User: An exposed phenylalanine sits on a loop of my target, large ribosomal subunit protein mL53 from Harpellales. How does the starting minibinder meet it?

Target: MLKQVKKVIVELTPFKKSSVSSRVFLNRLMTKHNLAVNPNCNIKINTDHPHNLPPTLLIEFKNGQLMNLNPTKHSGDELYTSVYKIGTIISKN

Starting binder: QNEDLIKFYRLLQMVDDIDKNEEHARKFVKYLNEFERKLKKESSINEEFLKLIKSLKKQAKEYFKENNMDDLAKELDQ

Folding the sequences together gives this model.
């Protein structure tokens, strides 16, 4: 459940293949529905990330939990599913 | 509610399409230049997104030159 997400920081290099999963993640995250349900979510996208560094994805939840995900090892759908699952667990507590 | 963030996100999603054909690559260049122009016209200039756009233009020019699309690289030079 993405309502529990407080902040998202994405660092990627747009024209490298390593950015594909991060861009897919953003496509799943930034739907009209998700933005309407969680309008105060702070989303930062940094594309001037040095090309010799791997992409990063950091999620902060409203309960203070942090997820540091590796976009080079997972598909964008897998990244989104992982965030959704944690958000659901937080909502049940 | 961050209109500039949403426009920037949409521009980034167009990167997937520039390999499909020349039409998509031209569309990306037009949208990038248009977004930069609109940012410069705002009464409160958003320096964060202008810096990101300048960086994206540099990266796009390098990509176009590496892929024999020098005309598109020149269009980004303005």
């Amino acid at each position: 459940m993405l309502k529990q997400v407080k902040k998202v920081i994405v660092e990627l290099t747009p024209f490298k293949k390593s950015s594909v999963s991060s861009r897919v993640f953003l496509n799943r995250l930034m739907t009209k529905h998700n933005l309407a349900v969680n309008p105060n979510c702070n989303i930062k996208i940094n594309t001037d990330h040095p090309h010799n560094l791997p992409p990063t994805l950091l999620i902060e939840f409203k309960n203070g939990q942090l997820m540091n995900l590796n976009p080079t090892k997972h598909s964008g759908d897998e990244l989104y599913t992982s965030v959704y699952k944690i958000g659901t667990i937080i909502s049940k507590n | 509610q961050n209109e500039d963030l949403i426009k920037f996100y949409r521009l980034l999603q167009m990167v997937d399409d520039i390999d499909k054909n020349e039409e998509h690559a031209r569309k990306f260049v037009k949208y990038l230049n248009e977004f930069e122009r609109k940012l410069k016209k705002e009464s409160s200039i958003n320096e964060e997104f202008l810096k990101l756009i300048k960086s994206l233009k540099k990266q796009a020019k390098e990509y176009f030159k590496e892929n024999n699309m020098d005309d598109l690289a020149k269009e980004l030079d303005q």

Advisor: Side chains from all three binder helices surround that residue, target Phe15. Binder helix 1 also runs along the target's helical Arg23 and Asn27 to a hydrophobic patch of Met30, Leu35, Ile43 and Ile45. All structures and outcomes here are model predictions, untested by experiment.

User: With that binder as the reference, what does mutating it to S44E+I45K+F49L do?

Advisor: Predicted binding is much weaker. These loop and helix 3 positions make no lasting target contact, so the loss of helix 1 packing against target Ile43 and Ile45 is presumably indirect.

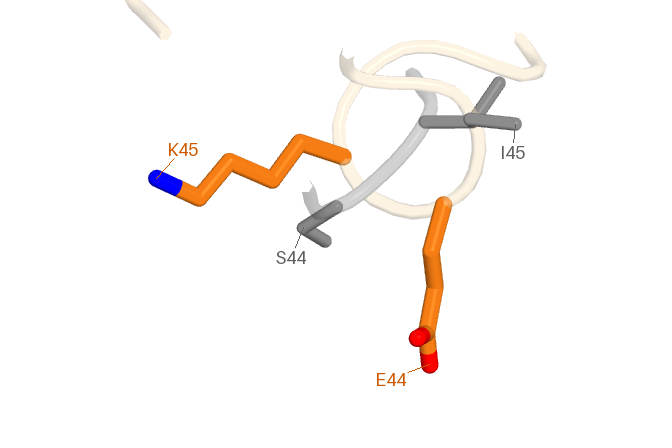
S44E and I45K, with old side chains gray and new ones orange; target residues, elsewhere blue, are too distant to appear. Only one of the repeated predictions is pictured each time, with dashes for its possible hydrogen bonds; some don't hold up in repeat predictions, and the text doesn't count them.

User: And L5V+V15F+F28Y?

Advisor: The modelled interface deteriorates sharply, and the binder cannot be placed reliably. Two mutations enlarge side chains beside target Phe15, so crowding is possible, though unproven.

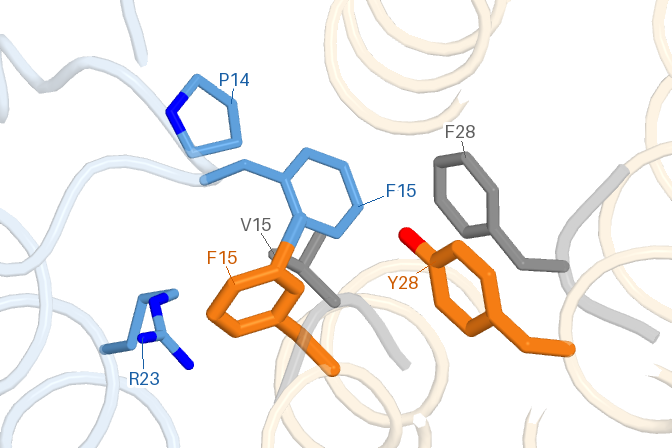
V15F and F28Y with target Pro14, Phe15 and Arg23.

User: What about V15I+E47K+A60G?

Advisor: Predicted binding is reduced. Binder Ile15 gains contact with target Arg23, but glycine, lacking alanine's methyl group, nearly loses target Phe15 and may loosen helix 3. Binder Lys47 stays outside the interface.

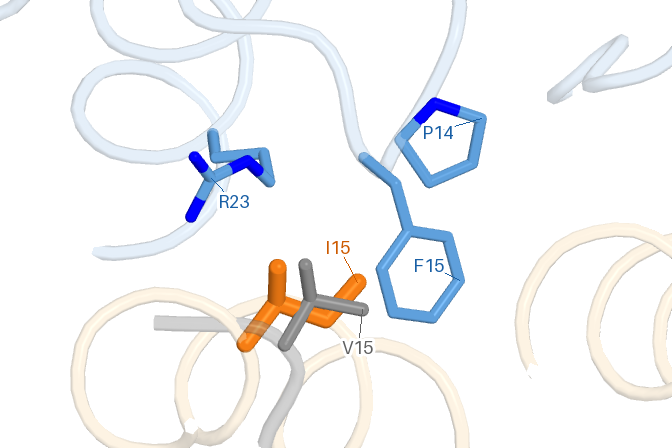
V15I with target Pro14, Phe15 and Arg23.

User: How does I6Y+Y9Q+L56A fare?

Advisor: It is computed to be highly unfavorable. Glutamine keeps the hydrogen bond to target Asn27, but binder positions 6 and 56 give up their hydrophobic contacts with target Leu35 and Pro14, respectively.

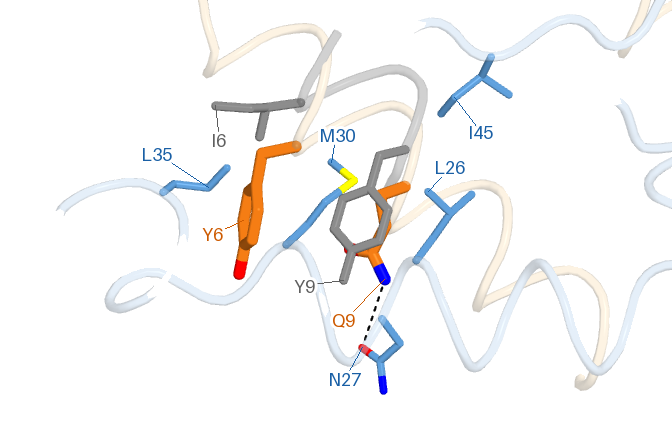
Y9Q and I6Y with target Leu26, Asn27, Met30 and Leu35.

User: And N2M+Y9V+V15I?

Advisor: Predicted binding is stronger, making this candidate the reference. In helix 1, Met2 reaches target Leu35 and Ile15 adds target Arg23. Binder Val9 still lies against target Leu26, Asn27 and Met30, without tyrosine's hydrogen bond. Added nonpolar contact may explain the gain, though no single mutation can be credited.

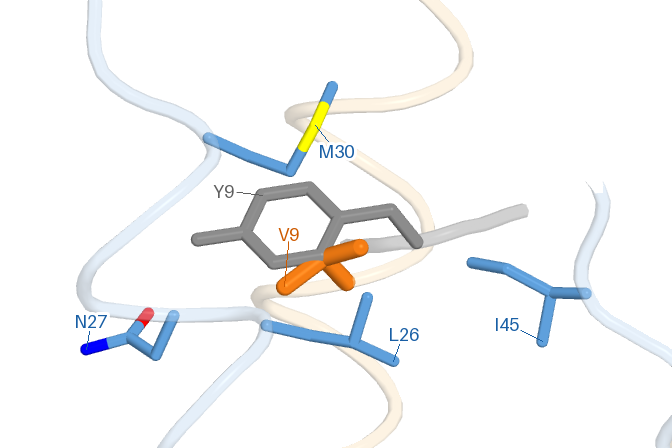
Y9V with target Leu26, Asn27, Met30 and Ile45.

User: What does D16S+M69K do?

Advisor: The modelled interface improves, and both mutations carry forward. Serine replaces a salt bridge to target Arg23 with a hydrogen bond, while binder Gln59 gains one to target Asp48. Lys69, on a binder loop, has no steady partner, but could contribute indirectly.

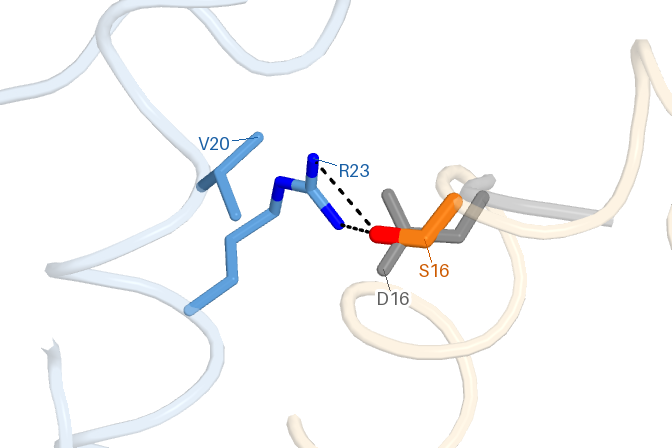
D16S with target Val20 and Arg23.

User: And Q13N+L56E+A60R?

Advisor: Predicted binding is far weaker, with no dependable pose. Charges replace the nonpolar helix 3 side chains covering target Pro14 and Phe15, where burying them is probably costly.

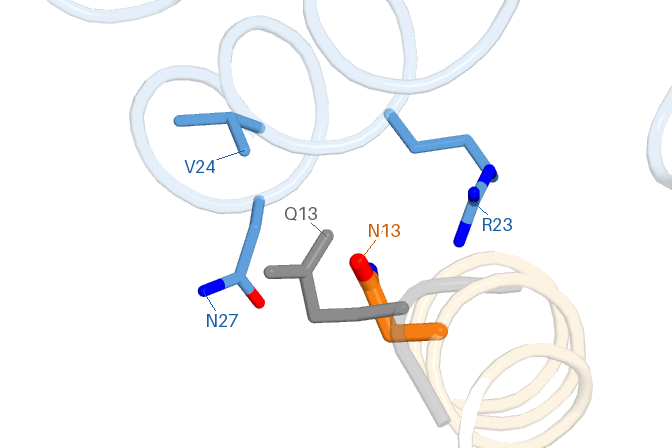
Q13N with target Arg23, Val24 and Asn27.

User: What about F8Y+A60P?

Advisor: The pair is computed to be very unfavorable. Tyrosine loses target Thr47, while proline only grazes target Phe15 and may distort helix 3. Hydrogen bonds that the reference's Arg10 makes to target Asn27 and Met30 also disappear.

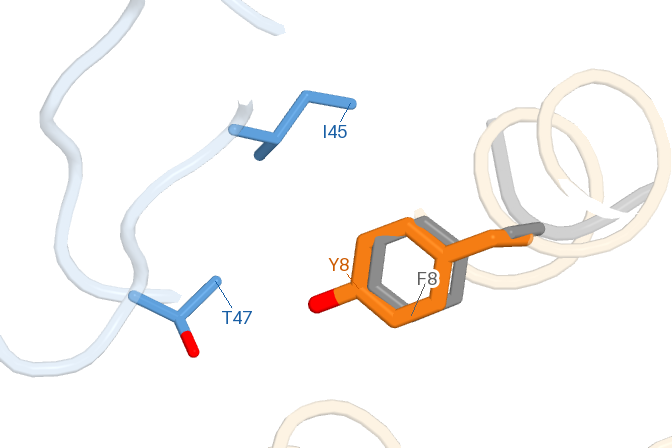
F8Y with target Ile45 and Thr47.

User: How does I15Y+L56F compare?

Advisor: Predicted binding is greatly reduced. Binder Phe56 retains target Pro14 and Phe15, but Tyr15 loses all of isoleucine's steady contacts, suggesting that its ring fits poorly.

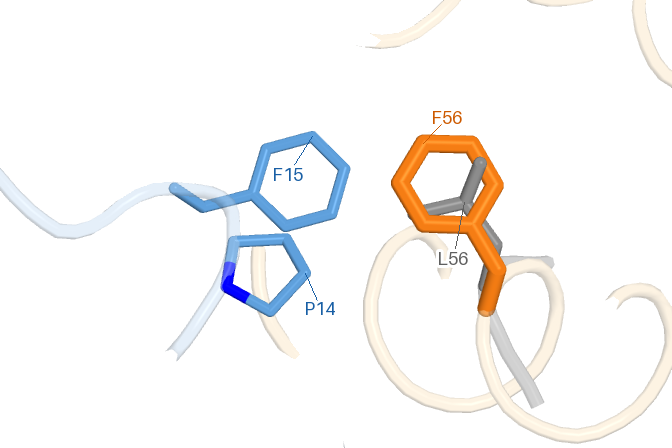
L56F with target Pro14 and Phe15.

User: And F8I+I15A?

Advisor: The modelled interface deteriorates markedly. Both smaller side chains seem to lack reach: isoleucine only brushes target Ile45, and alanine keeps target Phe15 but loses Pro14 and Arg23.

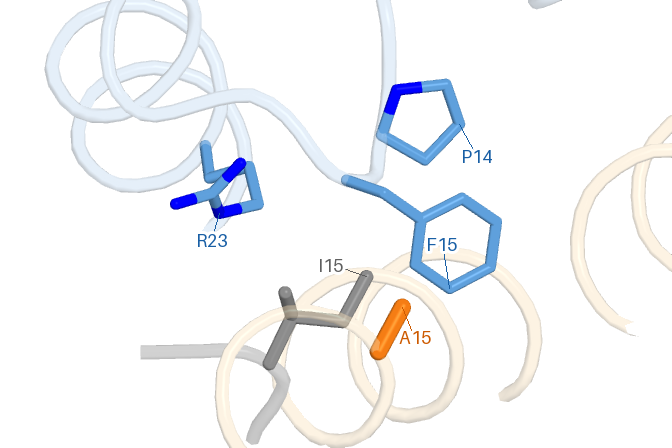
I15A with target Pro14, Phe15 and Arg23.

User: What happens with F8A+R10V+S16A?

Advisor: Predicted binding is weaker. Helix 1 loses its aromatic contact with target Ile45 and Thr47, along with the hydrogen bonds from arginine to target Asn27 and Met30 and from serine to target Arg23.

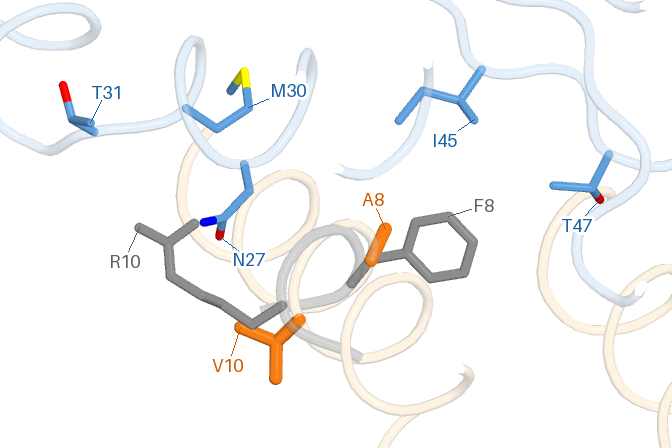
R10V and F8A with target Asn27, Met30, Ile45 and Thr47.

User: And I6L+L56I+Q59I?

Advisor: This candidate is computed to be unfavorable. Leucine adds target Thr31 and Lys32, but binder Ile56 loses target Phe15. Nonpolar Ile59 cannot reproduce glutamine's hydrogen bonds to target Thr47 and Asp48, and binder Arg10 loses its bonds too.

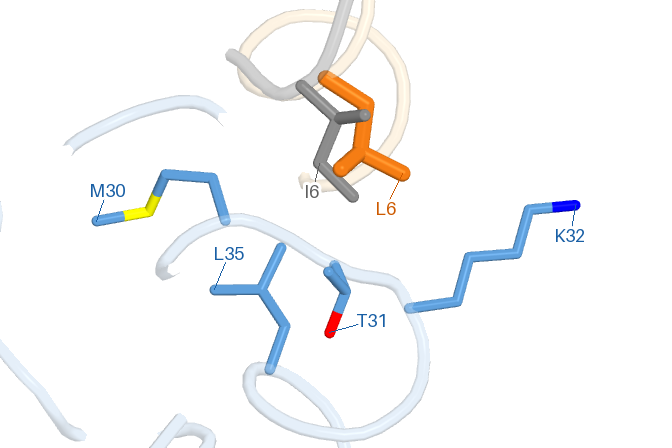
I6L with target Met30, Thr31, Lys32 and Leu35.

User: What about L12M+Q13K+A60D?

Advisor: Predicted binding is much reduced. Methionine loses target Pro14, and lysine loses target Val24. Aspartate sets a charge against the ring of target Phe15, probably a poor match.

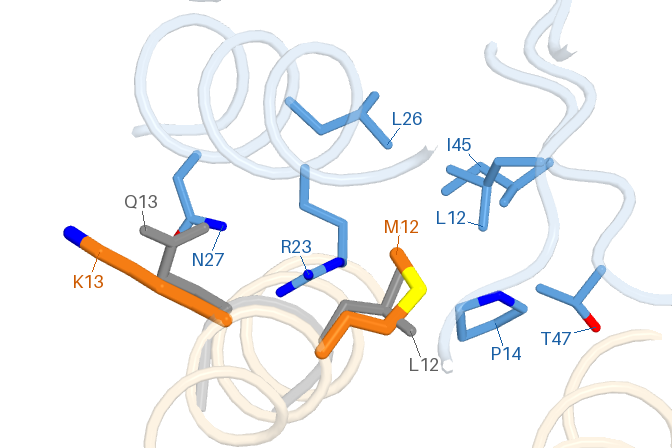
L12M and Q13K with target Pro14, Arg23, Asn27 and Ile45.

User: How does L5R+A60L+Y63V fare?

Advisor: The modelled interface deteriorates. Both helix 3 replacements still touch target Phe15, but binder Arg5 loses target Ile43, perhaps because a charge suits that hydrophobic patch poorly.

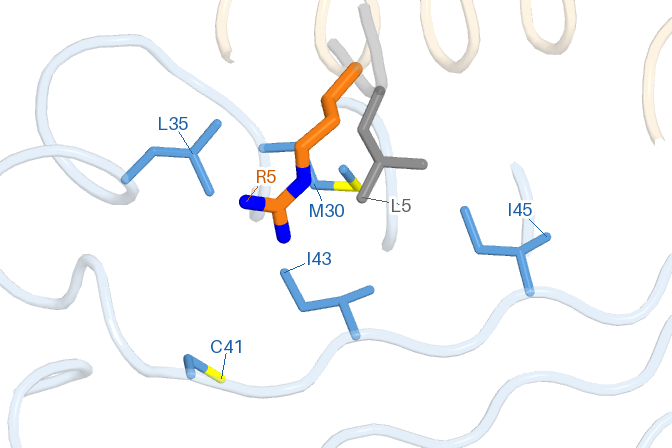
L5R with target Met30, Leu35, Cys41 and Ile43.

User: And Y31R+E47K+F49L?

Advisor: Predicted binding is improved, and this becomes the reference. None of these positions in helices 2 and 3 steadily touches the target. Binder Ile6 gains target Thr31, but contacts hardly explain the result. E47K and F49L also occur in weaker candidates, so a combination's outcome need not apply to each member.

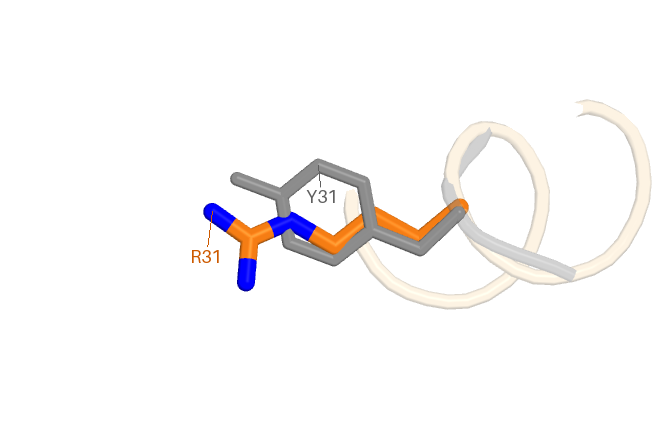
Y31R, with no target residue near enough to draw.

User: What does R10L+Q13E+S16E do?

Advisor: Predicted binding is weaker. Binder Glu16 forms a salt bridge with target Arg23, apparently too little to offset losing arginine's hydrogen bonds and glutamine's packing against target Val24 and Asn27.

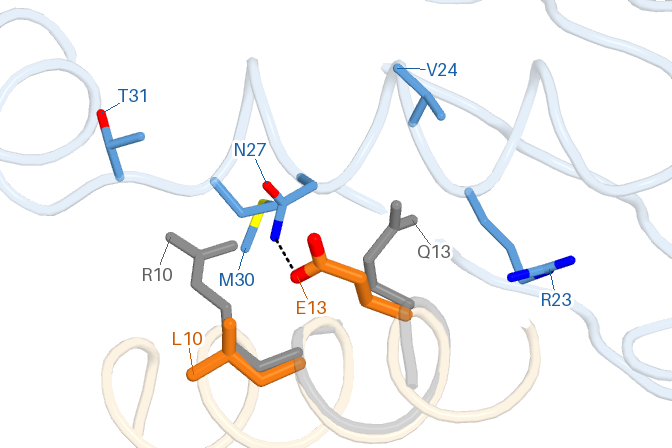
Q13E and R10L with target Arg23, Val24, Asn27 and Met30.

User: And R10Y+I15A+L52P?

Advisor: The modelled interface deteriorates severely. Tyrosine makes none of arginine's bonds, and alanine again loses target Pro14 and Arg23. Binder Pro52 gains a backbone hydrogen bond to target Thr47 but may disrupt helix 3.

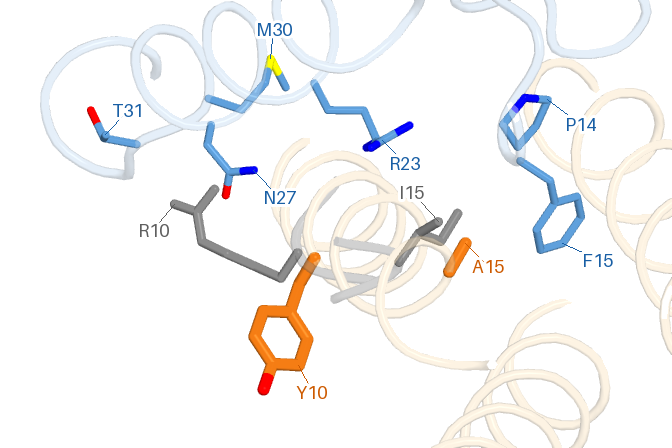
I15A and R10Y with target Pro14, Phe15, Arg23 and Asn27.

User: What about L12Y+L56I?

Advisor: Predicted binding is reduced. Tyrosine adds a hydrogen bond to the backbone of target Pro14, but its bulk may displace neighbors: binder Ile15 loses that proline, and Ser16 its bond to target Arg23. Binder Ile56 again misses target Phe15.

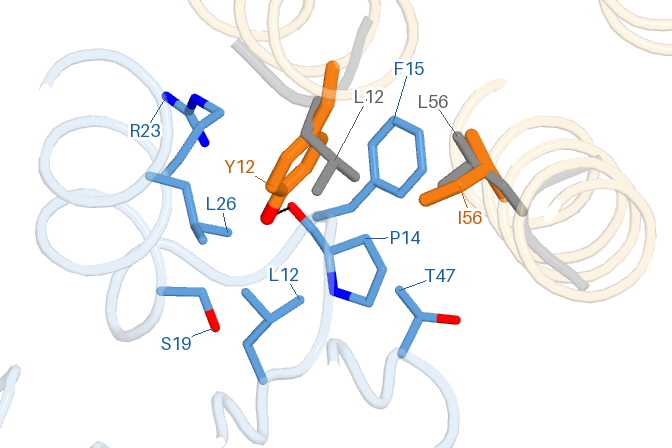
L12Y and L56I with target Leu12, Pro14, Phe15 and Arg23.

User: And L5V+I6M+S55E?

Advisor: Predicted binding is essentially unchanged, so the reference stays. Methionine keeps isoleucine's partners. Valine loses target Ile43, and binder positions 55 and 59 lose hydrogen bonds to target Asp48, with no evident net cost.

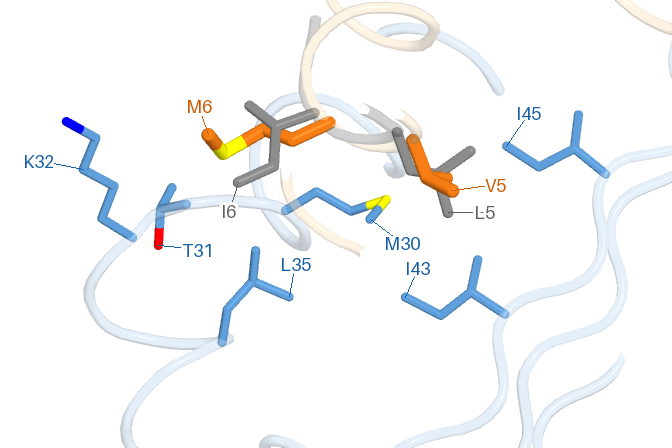
I6M and L5V with target Met30, Lys32, Leu35 and Ile43.

User: Which design is best overall?

Advisor: The one carrying N2M+Y9V+V15I, D16S+M69K and Y31R+E47K+F49L. Its predicted binding is far stronger than the starting binder's, and its interface is modelled with confidence.

Final binder: QMEDLIKFVRLLQMISDIDKNEEHARKFVKRLNEFERKLKKESSINKELLKLIKSLKKQAKEYFKENNKDDLAKELDQ

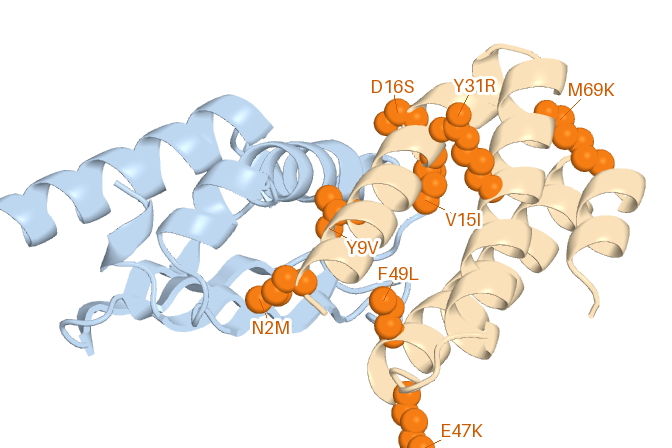
The final complex, with the target pale blue, the binder pale orange and side chains changed from the start as orange spheres.

User: What does this target want from a binder?

Advisor: The predictions favor a snug, largely nonpolar pocket around target Pro14 and Phe15, built from binder Leu12, Ile15, Ile18, Phe28, Leu56, Ala60 and Tyr63. Along helix 1, they favor hydrophobic side chains at positions 2, 5, 6 and 9 over the patch around target Met30 and Leu35, with binder Phe8 against target Ile45 and Thr47.

They also favor flanking hydrogen bonds: binder Arg10 to target Asn27 and the Met30 backbone, binder Ser16 to target Arg23, and binder Gln59 to the target's Thr47 backbone.

They disfavor candidates that put charges at binder positions 56 or 60, proline or glycine in helix 3, or an aromatic ring or alanine at position 15, as well as those that replace Phe8 or Arg10. Because every candidate combines mutations, these preferences for individual positions remain inferences.